# Side-chain chemistry at the interface of a minibinder and a DUF86 domain-containing protein

A surface that mixes nonpolar and charged side chains poses a double problem: a binder must cover the former without stripping water from the latter and leaving them unpartnered. The largely helical site examined here, on a DUF86 domain-containing protein from Geobacteraceae, was of this kind.

The target sequence, possibly one domain of the protein, was: MSSERDIRDYLVDMNDALQSIREFTQDMSYDEFCNDKKTIYAVTRAFEILGEAAKHVDEGTRCRYPGVPWRMIAGMRDKLIHEYFGIALDIVWSSVQEDLPELQRDLEPVLEELVKNYA

The starting 94-residue minibinder was: SISKRKAAFVAQSKQLLKDAKAKKGHPFLKELFLTLIYKVLKLVKEEIKLNIAHPTGVDAGDPAILAQLIVEIEELAPKVKAELEKTKAEIAAQ

Structure prediction before any mutation:
């Protein structure tokens, strides 16, 4: 039987991606971010991982936790959006600084119910 | 193919606009999605115009489909920009 990923793995992937983005950009100014191609690629890839994982979260879970913007996050998987991610670095930076802490907070009860309570 | 990927993007962009109009909270992520969609729609339109004028390679695409996509982008892009400007105003008012 080939390995089958369950919802807990995808939720952990989402949380890990969010944490990574915040760690990659901490102690960094916007100007430093724009001139750090490695960090830009890492952040872009982490947003893709976040979107891919969110796509696999079932509708039942999404309906129970409507505060998480599941469909917009899943849209980060779109290949054409990723090809042009670099033309909007100012807004990527604003999203990282202003929204990701709240998103991580909104995801916490999902992790608590489906991941941490099974541990 | 390139024209299939562009058609899929336009269709997805219509759905993302609907989702963005309905979604409350996370305004900077909303701004990010709307900005990327708007900029990509404009770039895709210019790429389609070039492909129609100068067909290249095996991925030139069906001209009738490409022409239809231009019409769809010209209808969609102003709506995305309007929602983006509304989102920016909401952020500024916080």
């Amino acid at each position: 039987m080939s390995s089958e990923r369950d919802i807990r793995d995808y939720l952990v992937d989402m949380n890990d991606a969010l944490q990574s983005i915040r760690e990659f950009t901490q102690d960094m100014s916007y100007d430093e971010f724009c001139n750090d191609k490695k960090t830009i690629y890492a952040v872009t890839r982490a947003f893709e991982i976040l979107g891919e994982a969110a796509k696999h979260v079932d509708e039942g879970t999404r309906c129970r936790y409507p505060g998480v913007p599941w469909r917009m996050i899943a849209g980060m998987r779109d290949k054409l959006i990723h090809e042009y991610f670099g033309i909007a670095l100012d807004i990527v930076w604003s999203s990282v600084q202003e929204d990701l802490p709240e998103l991580q907070r909104d995801l916490e009860p999902v992790l608590e119910e489906l991941v941490k309570n099974y541990a | 193919s390139i024209s299939k990927r562009k058609a899929a993007f336009v269709a997805q962009s219509k759905q993302l606009l609907k989702d963005a109009k309905a979604k409350k909270g996370h305004p900077f992520l909303k701004e990010l999605f709307l900005t990327l969609i708007y900029k990509v729609l404009k770039l895709v339109k210019e790429e389609i115009k070039l492909n129609i004028a100068h067909p290249t390679g095996v991925d030139a695409g069906d001209p009738a489909i490409l022409a239809q996509l231009i019409v769809e982008i010209e209808e969609l892009a102003p709506k995305v920009k309007a929602e983006l400007e509304k989102t920016k105003a909401e952020i500024a008012a916080q």

All structures and effects on binding came from computation, and none was measured experimentally. Each variant was compared with the baseline, meaning the best design up to that point. The starting design could not be placed on the target with confidence.

## Leu29His

Leu29His was predicted to impair binding. Neither leucine nor histidine at this position in the binder's second helix gave a reliable pose, so contacts could not explain the difference.

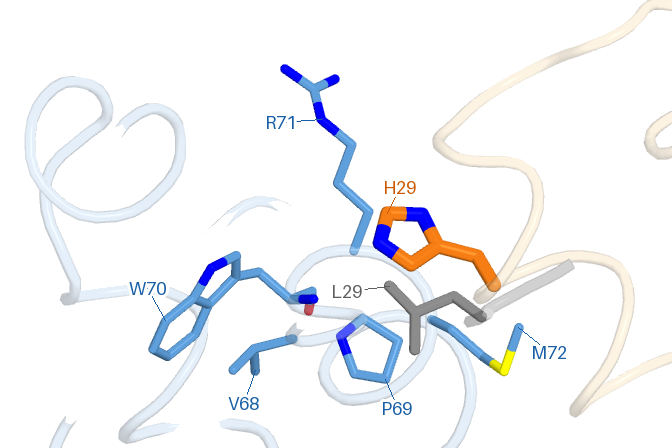
Leu29His near target Val68, Pro69, Trp70, Arg71 and Met72, with the old binder laid onto the new pose (old side chain gray, new orange, target residues blue). The close-ups each come from a single predicted structure, whose polar contacts are dashed; the description keeps to bonds found in a majority of the models.

## Lys39Asn

Carrying Lys39Asn, the binder was predicted to bind better than the baseline, and the mutation was kept. A credible pose emerged, in which Asn39 on helix 2 rested against target Ile87. A short, neutral amide may have suited this nonpolar neighbor better than a long, charged side chain.

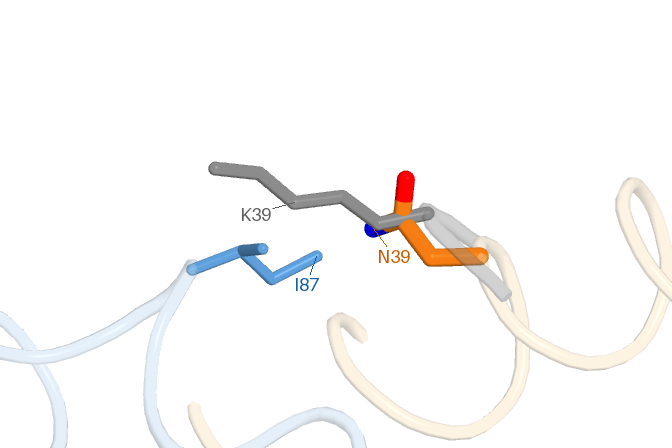
Lys39Asn beside target Ile87.

## Pro27Asn

The Pro27Asn variant performed worse than the baseline in the predictions. Pro27 had only grazed target Asp99, yet its replacement left the pose uncertain. Proline may have served mainly to fix the backbone at the start of helix 2.

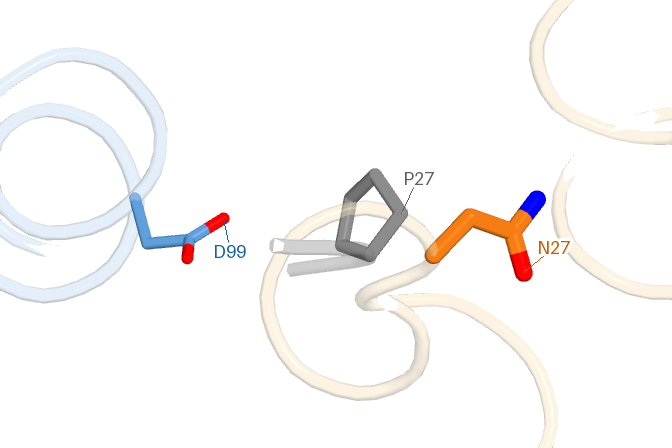
Pro27Asn beside target Asp99.

## Leu16His

The expected effect of Leu16His was much stronger binding, and this variant became the baseline. Leu16, on helix 1, had lain against target Arg71. His16 instead met target Gly75, Asp78 and Lys79, hydrogen bonding to the last two. Its ring can both donate and accept hydrogen bonds, which plausibly suited this oppositely charged pair. Binder Gln12 gained hydrogen bonds to the same pair, although binder Phe9, Leu29 and Leu36 lost contacts.

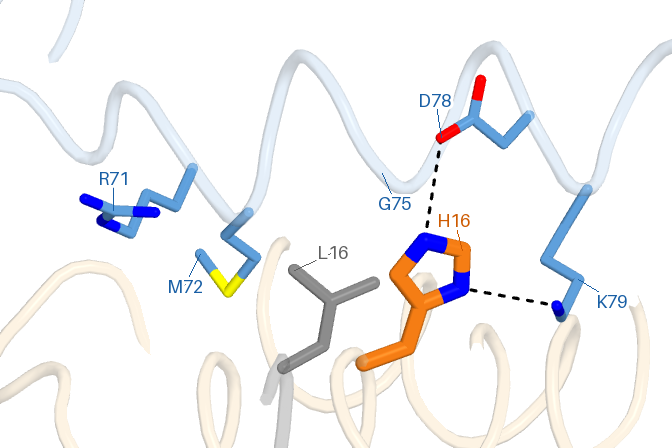
Leu16His with target Arg71, Met72, Gly75, Asp78 and Lys79.

## Thr35Asp

When Thr35Asp was introduced, the modelled complex was far weaker. Both side chains sat against target Ile91 from helix 2, so the likely penalty was a carboxylate held against hydrocarbon. Binder Gln12 and His16 also lost some contacts, and new ones elsewhere did not compensate.

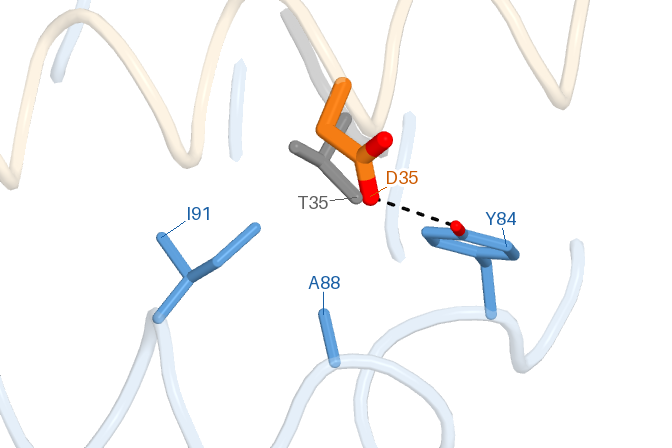
Thr35Asp with target Tyr84, Ala88 and Ile91.

## Gln12Tyr

With Gln12Tyr, predicted engagement of the target fell sharply. Gln12 had hydrogen bonded from helix 1 to target Asp78 and Lys79, whereas the tyrosine variant had no dependable pose. The bulky ring probably could not reproduce the geometry of the flexible amide.

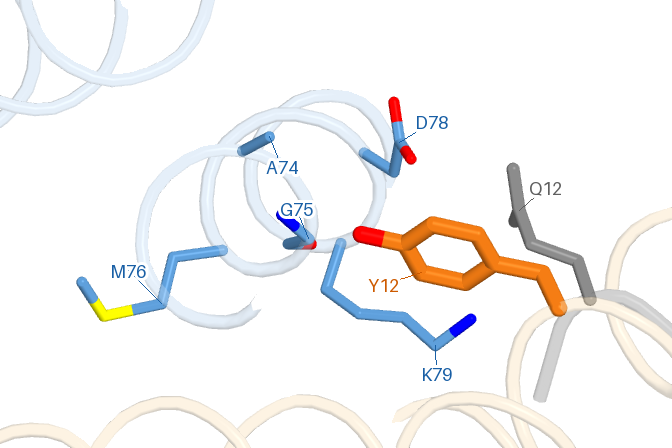
Gln12Tyr laid onto the earlier design's pose, near target Gly75, Asp78 and Lys79.

## Phe28Pro

Phe28Pro severely impaired computed binding. Phe28, early in helix 2, had covered target Ser94, Ser95, Glu98 and Asp99, while its backbone hydrogen bonded to Ser95 and Asp99. The variant could not be placed reliably. Proline lacks both the aromatic ring and the backbone NH, and either loss could have contributed.

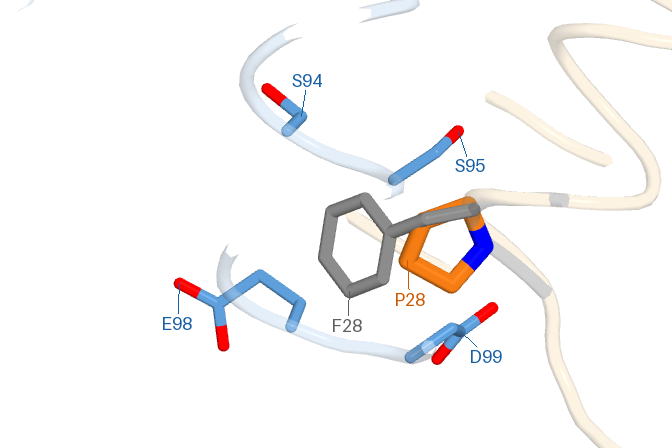
Phe28Pro laid onto the earlier design's pose, near target Ser94, Ser95, Glu98 and Asp99.

## Phe33Thr

Carrying Phe33Thr, the binder was expected to bind far worse than the baseline. Phe33 on helix 2 had fitted against target Met72, Gly75 and Met76, and with threonine the pose became uncertain. Threonine was probably too small and polar to fill the space beside the glycine and methionines.

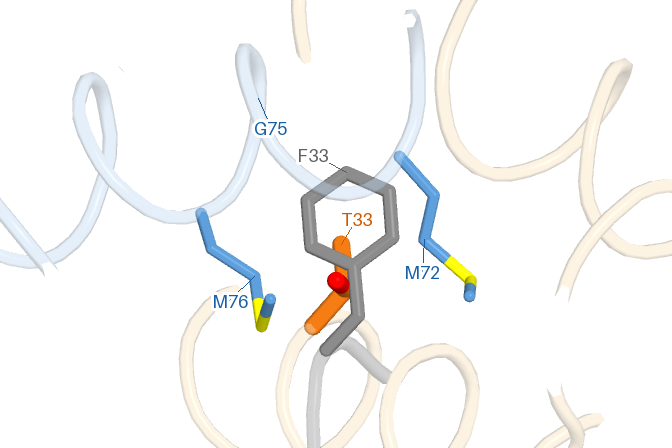
Phe33Thr laid onto the earlier design's pose, near target Met72, Gly75 and Met76.

## Lys23Val

The Lys23Val variant was predicted to outperform the baseline and replaced it. In the loop between helices 1 and 2, Lys23 had touched target Pro69 and hydrogen bonded to the backbone of target Pro66 and Gly67. Valine gave up those bonds and nestled against target Pro69 and Met72. Compact nonpolar packing appeared to be worth more here, even though other contacts lapsed, including that of binder Lys30 with target Met72.

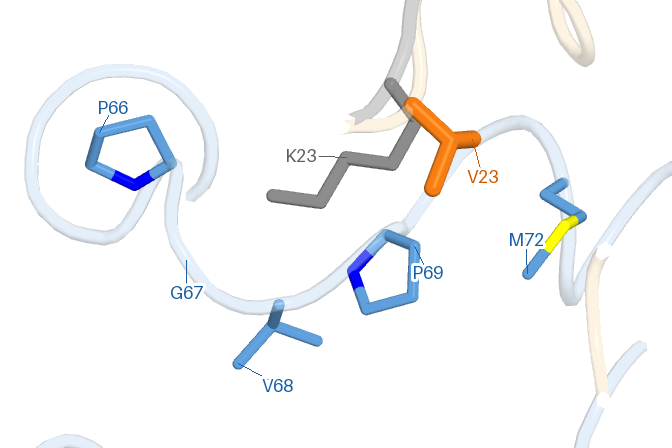
Lys23Val with target Pro66, Gly67, Val68, Pro69 and Met72.

## Leu43His

The predicted effect of Leu43His was neither stronger nor weaker binding, and leucine was retained. Leu43 on helix 2 had only skimmed target His82 and Glu83, and histidine just reached Glu83, consistent with a peripheral position.

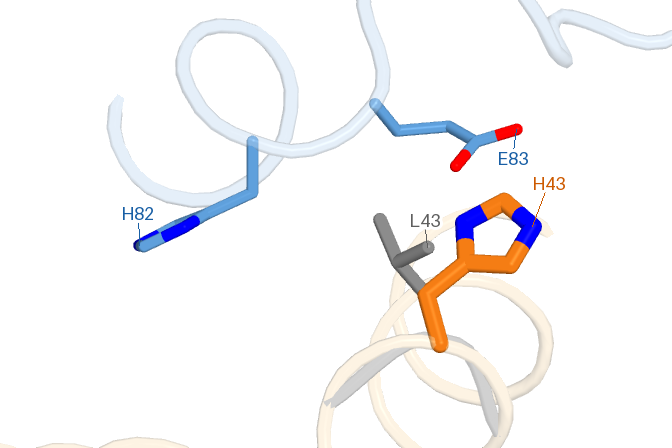
Leu43His near target His82 and Glu83.

## Lys30Arg

When Lys30Arg was introduced, the modelled complex was about as tight as before, and the baseline stood. Arginine on helix 2 leaned on target Met72, which lysine had scarcely reached, but this charge-preserving exchange brought no evident benefit.

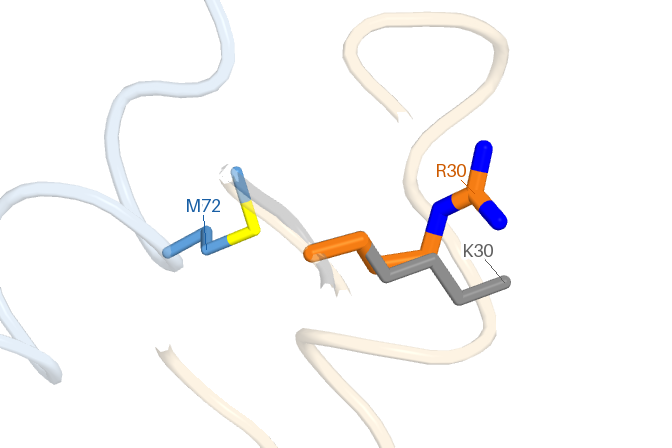
Lys30Arg beside target Met72.

## Val40Ser

With Val40Ser, predicted target engagement was comparable to that of the baseline, which was retained. Val40 on helix 2 had rested on target Lys79 and His82, whereas serine only brushed Lys79 and Glu83. A new contact between binder Leu36 and target Lys79 may have offset the loss.

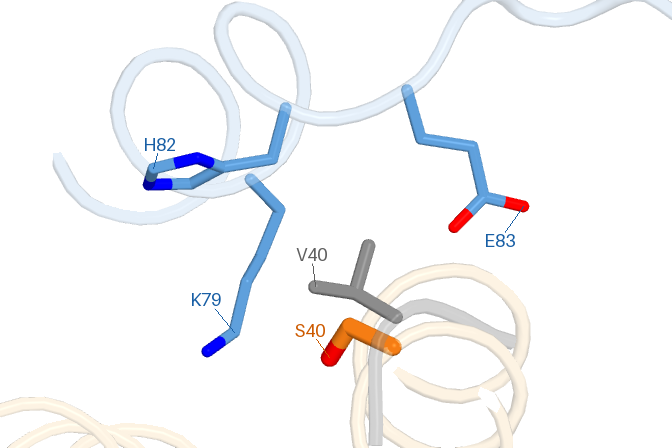
Val40Ser with target Lys79, His82 and Glu83.

## His16Lys

His16Lys impaired predicted binding. Lysine formed a salt bridge with target Asp78 and touched Gly75 and Ile81, but gave up histidine's packing and hydrogen bond with target Lys79. Binder Gln12 also lost its hold on target Asp78. Of the three residues tried at position 16, only histidine engaged both members of the charged pair, which may explain its advantage.

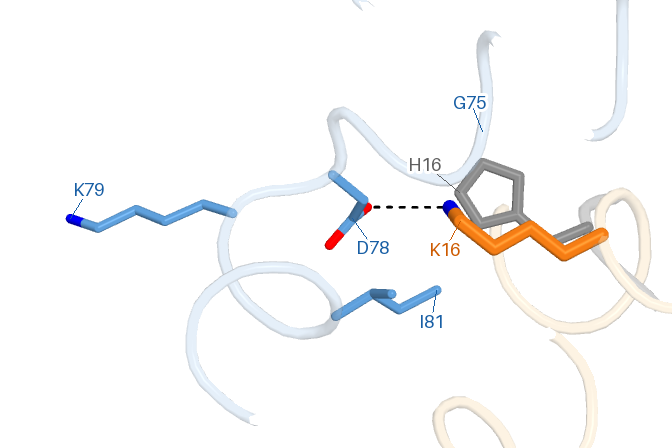
His16Lys with target Gly75, Asp78, Lys79 and Ile81.

## Lys30Tyr

Carrying Lys30Tyr, the binder was computed to bind far worse than the baseline. Lys30 had made only glancing contact with target Met72, yet tyrosine left no trustworthy pose. The contacts did not explain this, although the tolerance of arginine suggested a preference for a flexible, positive side chain.

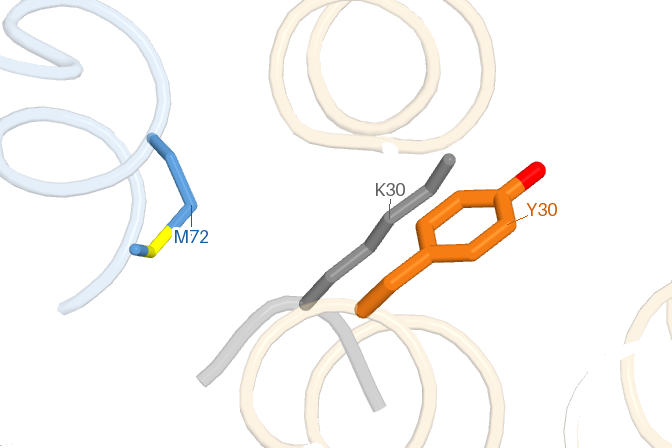
Lys30Tyr near target Met72.

## Leu32Ala

The Leu32Ala variant performed far worse than the baseline in the predictions. Leu32 on helix 2 had reached into a nonpolar patch formed by target Met76, Ile91 and Val92. Alanine made only marginal contact with target Met76, Ile91 and Ser95, probably leaving that patch poorly filled.

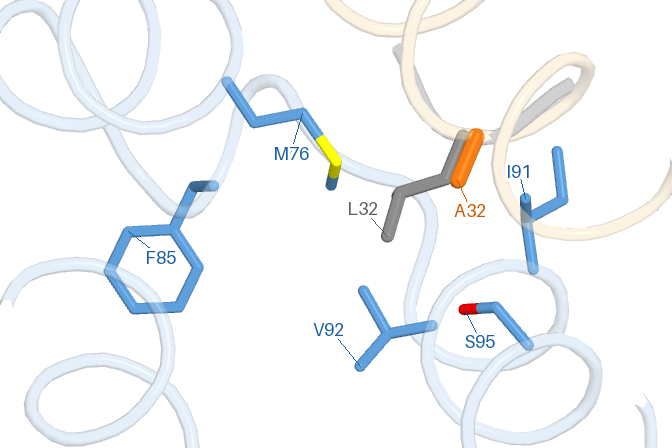
Leu32Ala with target Met76, Phe85, Ile91, Val92 and Ser95.

## Phe33Asp

The expected effect of Phe33Asp was much weaker binding. Aspartate still met target Met72 and Met76 and added a salt bridge to Lys79, but lost Gly75. Binder Phe9, Ser13 and His16 also lost contacts. Together with the threonine variant, this suggested a need for nonpolar bulk that an ion pair could not replace.

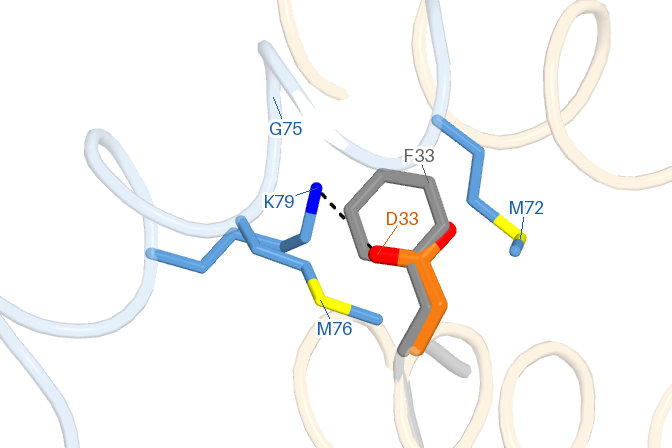
Phe33Asp with target Met72, Gly75, Met76 and Lys79.

## Glu31Ala

When Glu31Ala was introduced, computed binding was essentially unchanged, and the mutation was not kept. Glu31 on helix 2 had lain against target Ile91, which alanine hardly reached. Neither that contact nor the charge appeared important.

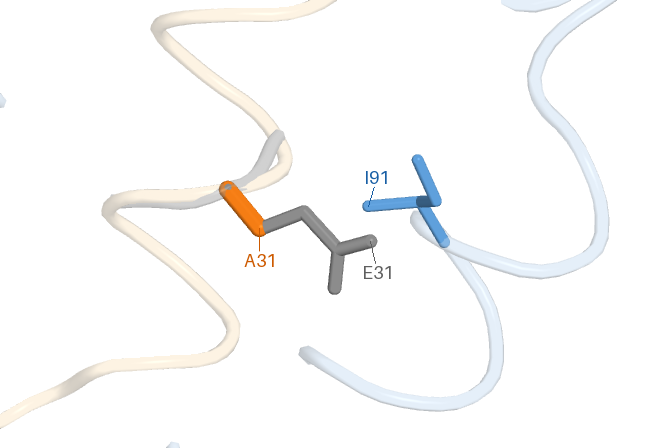
Glu31Ala beside target Ile91.

## The resulting design

The best design overall carried Leu16His/Lys23Val/Lys39Asn and was predicted to bind far better than the start, with a confidently modelled interface.

Its sequence was: SISKRKAAFVAQSKQHLKDAKAVKGHPFLKELFLTLIYNVLKLVKEEIKLNIAHPTGVDAGDPAILAQLIVEIEELAPKVKAELEKTKAEIAAQ

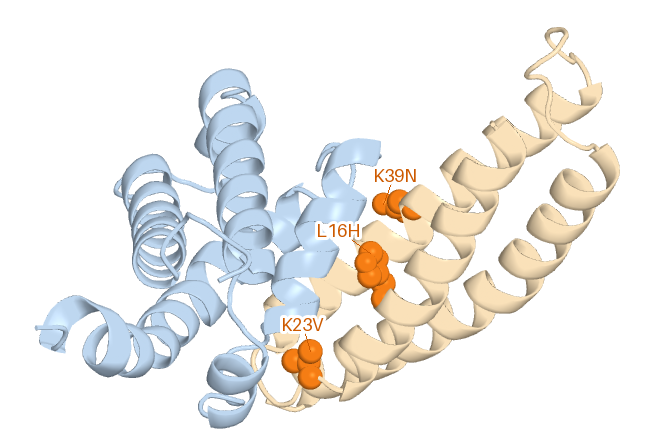
The whole complex, with the target pale blue, the binder pale orange and the Leu16His/Lys23Val/Lys39Asn side chains as orange spheres.

## Preferences of the target

The predictions favored large nonpolar side chains on binder helix 2: Phe28 over target Ser95 and Asp99, with its backbone free to hydrogen bond, Leu32 against target Met76, Ile91 and Val92, and Phe33 against target Met72 and Met76. Binder Leu29 extended this surface to target Phe47 and Leu100. In the binder loop, valine was preferred to lysine at position 23, while His26, which hydrogen bonded to target Asp106, was never varied.

Opposite target Asp78 and Lys79, the predictions favored versatile hydrogen-bonding side chains on helix 1, namely Gln12 and His16. Elsewhere in the binder they preferred proline at 27, lysine or arginine at 30, and asparagine over lysine at 39, although Asn39 was not among the final contacts. Positions 31, 40 and 43 each tolerated the one substitution tried.

The changes to avoid, by these predictions, were shrinking binder residues 32 or 33, placing aspartate against nonpolar surface at 33 or 35, and introducing proline at 28 or tyrosine at 12 or 30. A new salt bridge was not sufficient at either 16 or 33, where it came at the expense of existing packing and hydrogen bonds.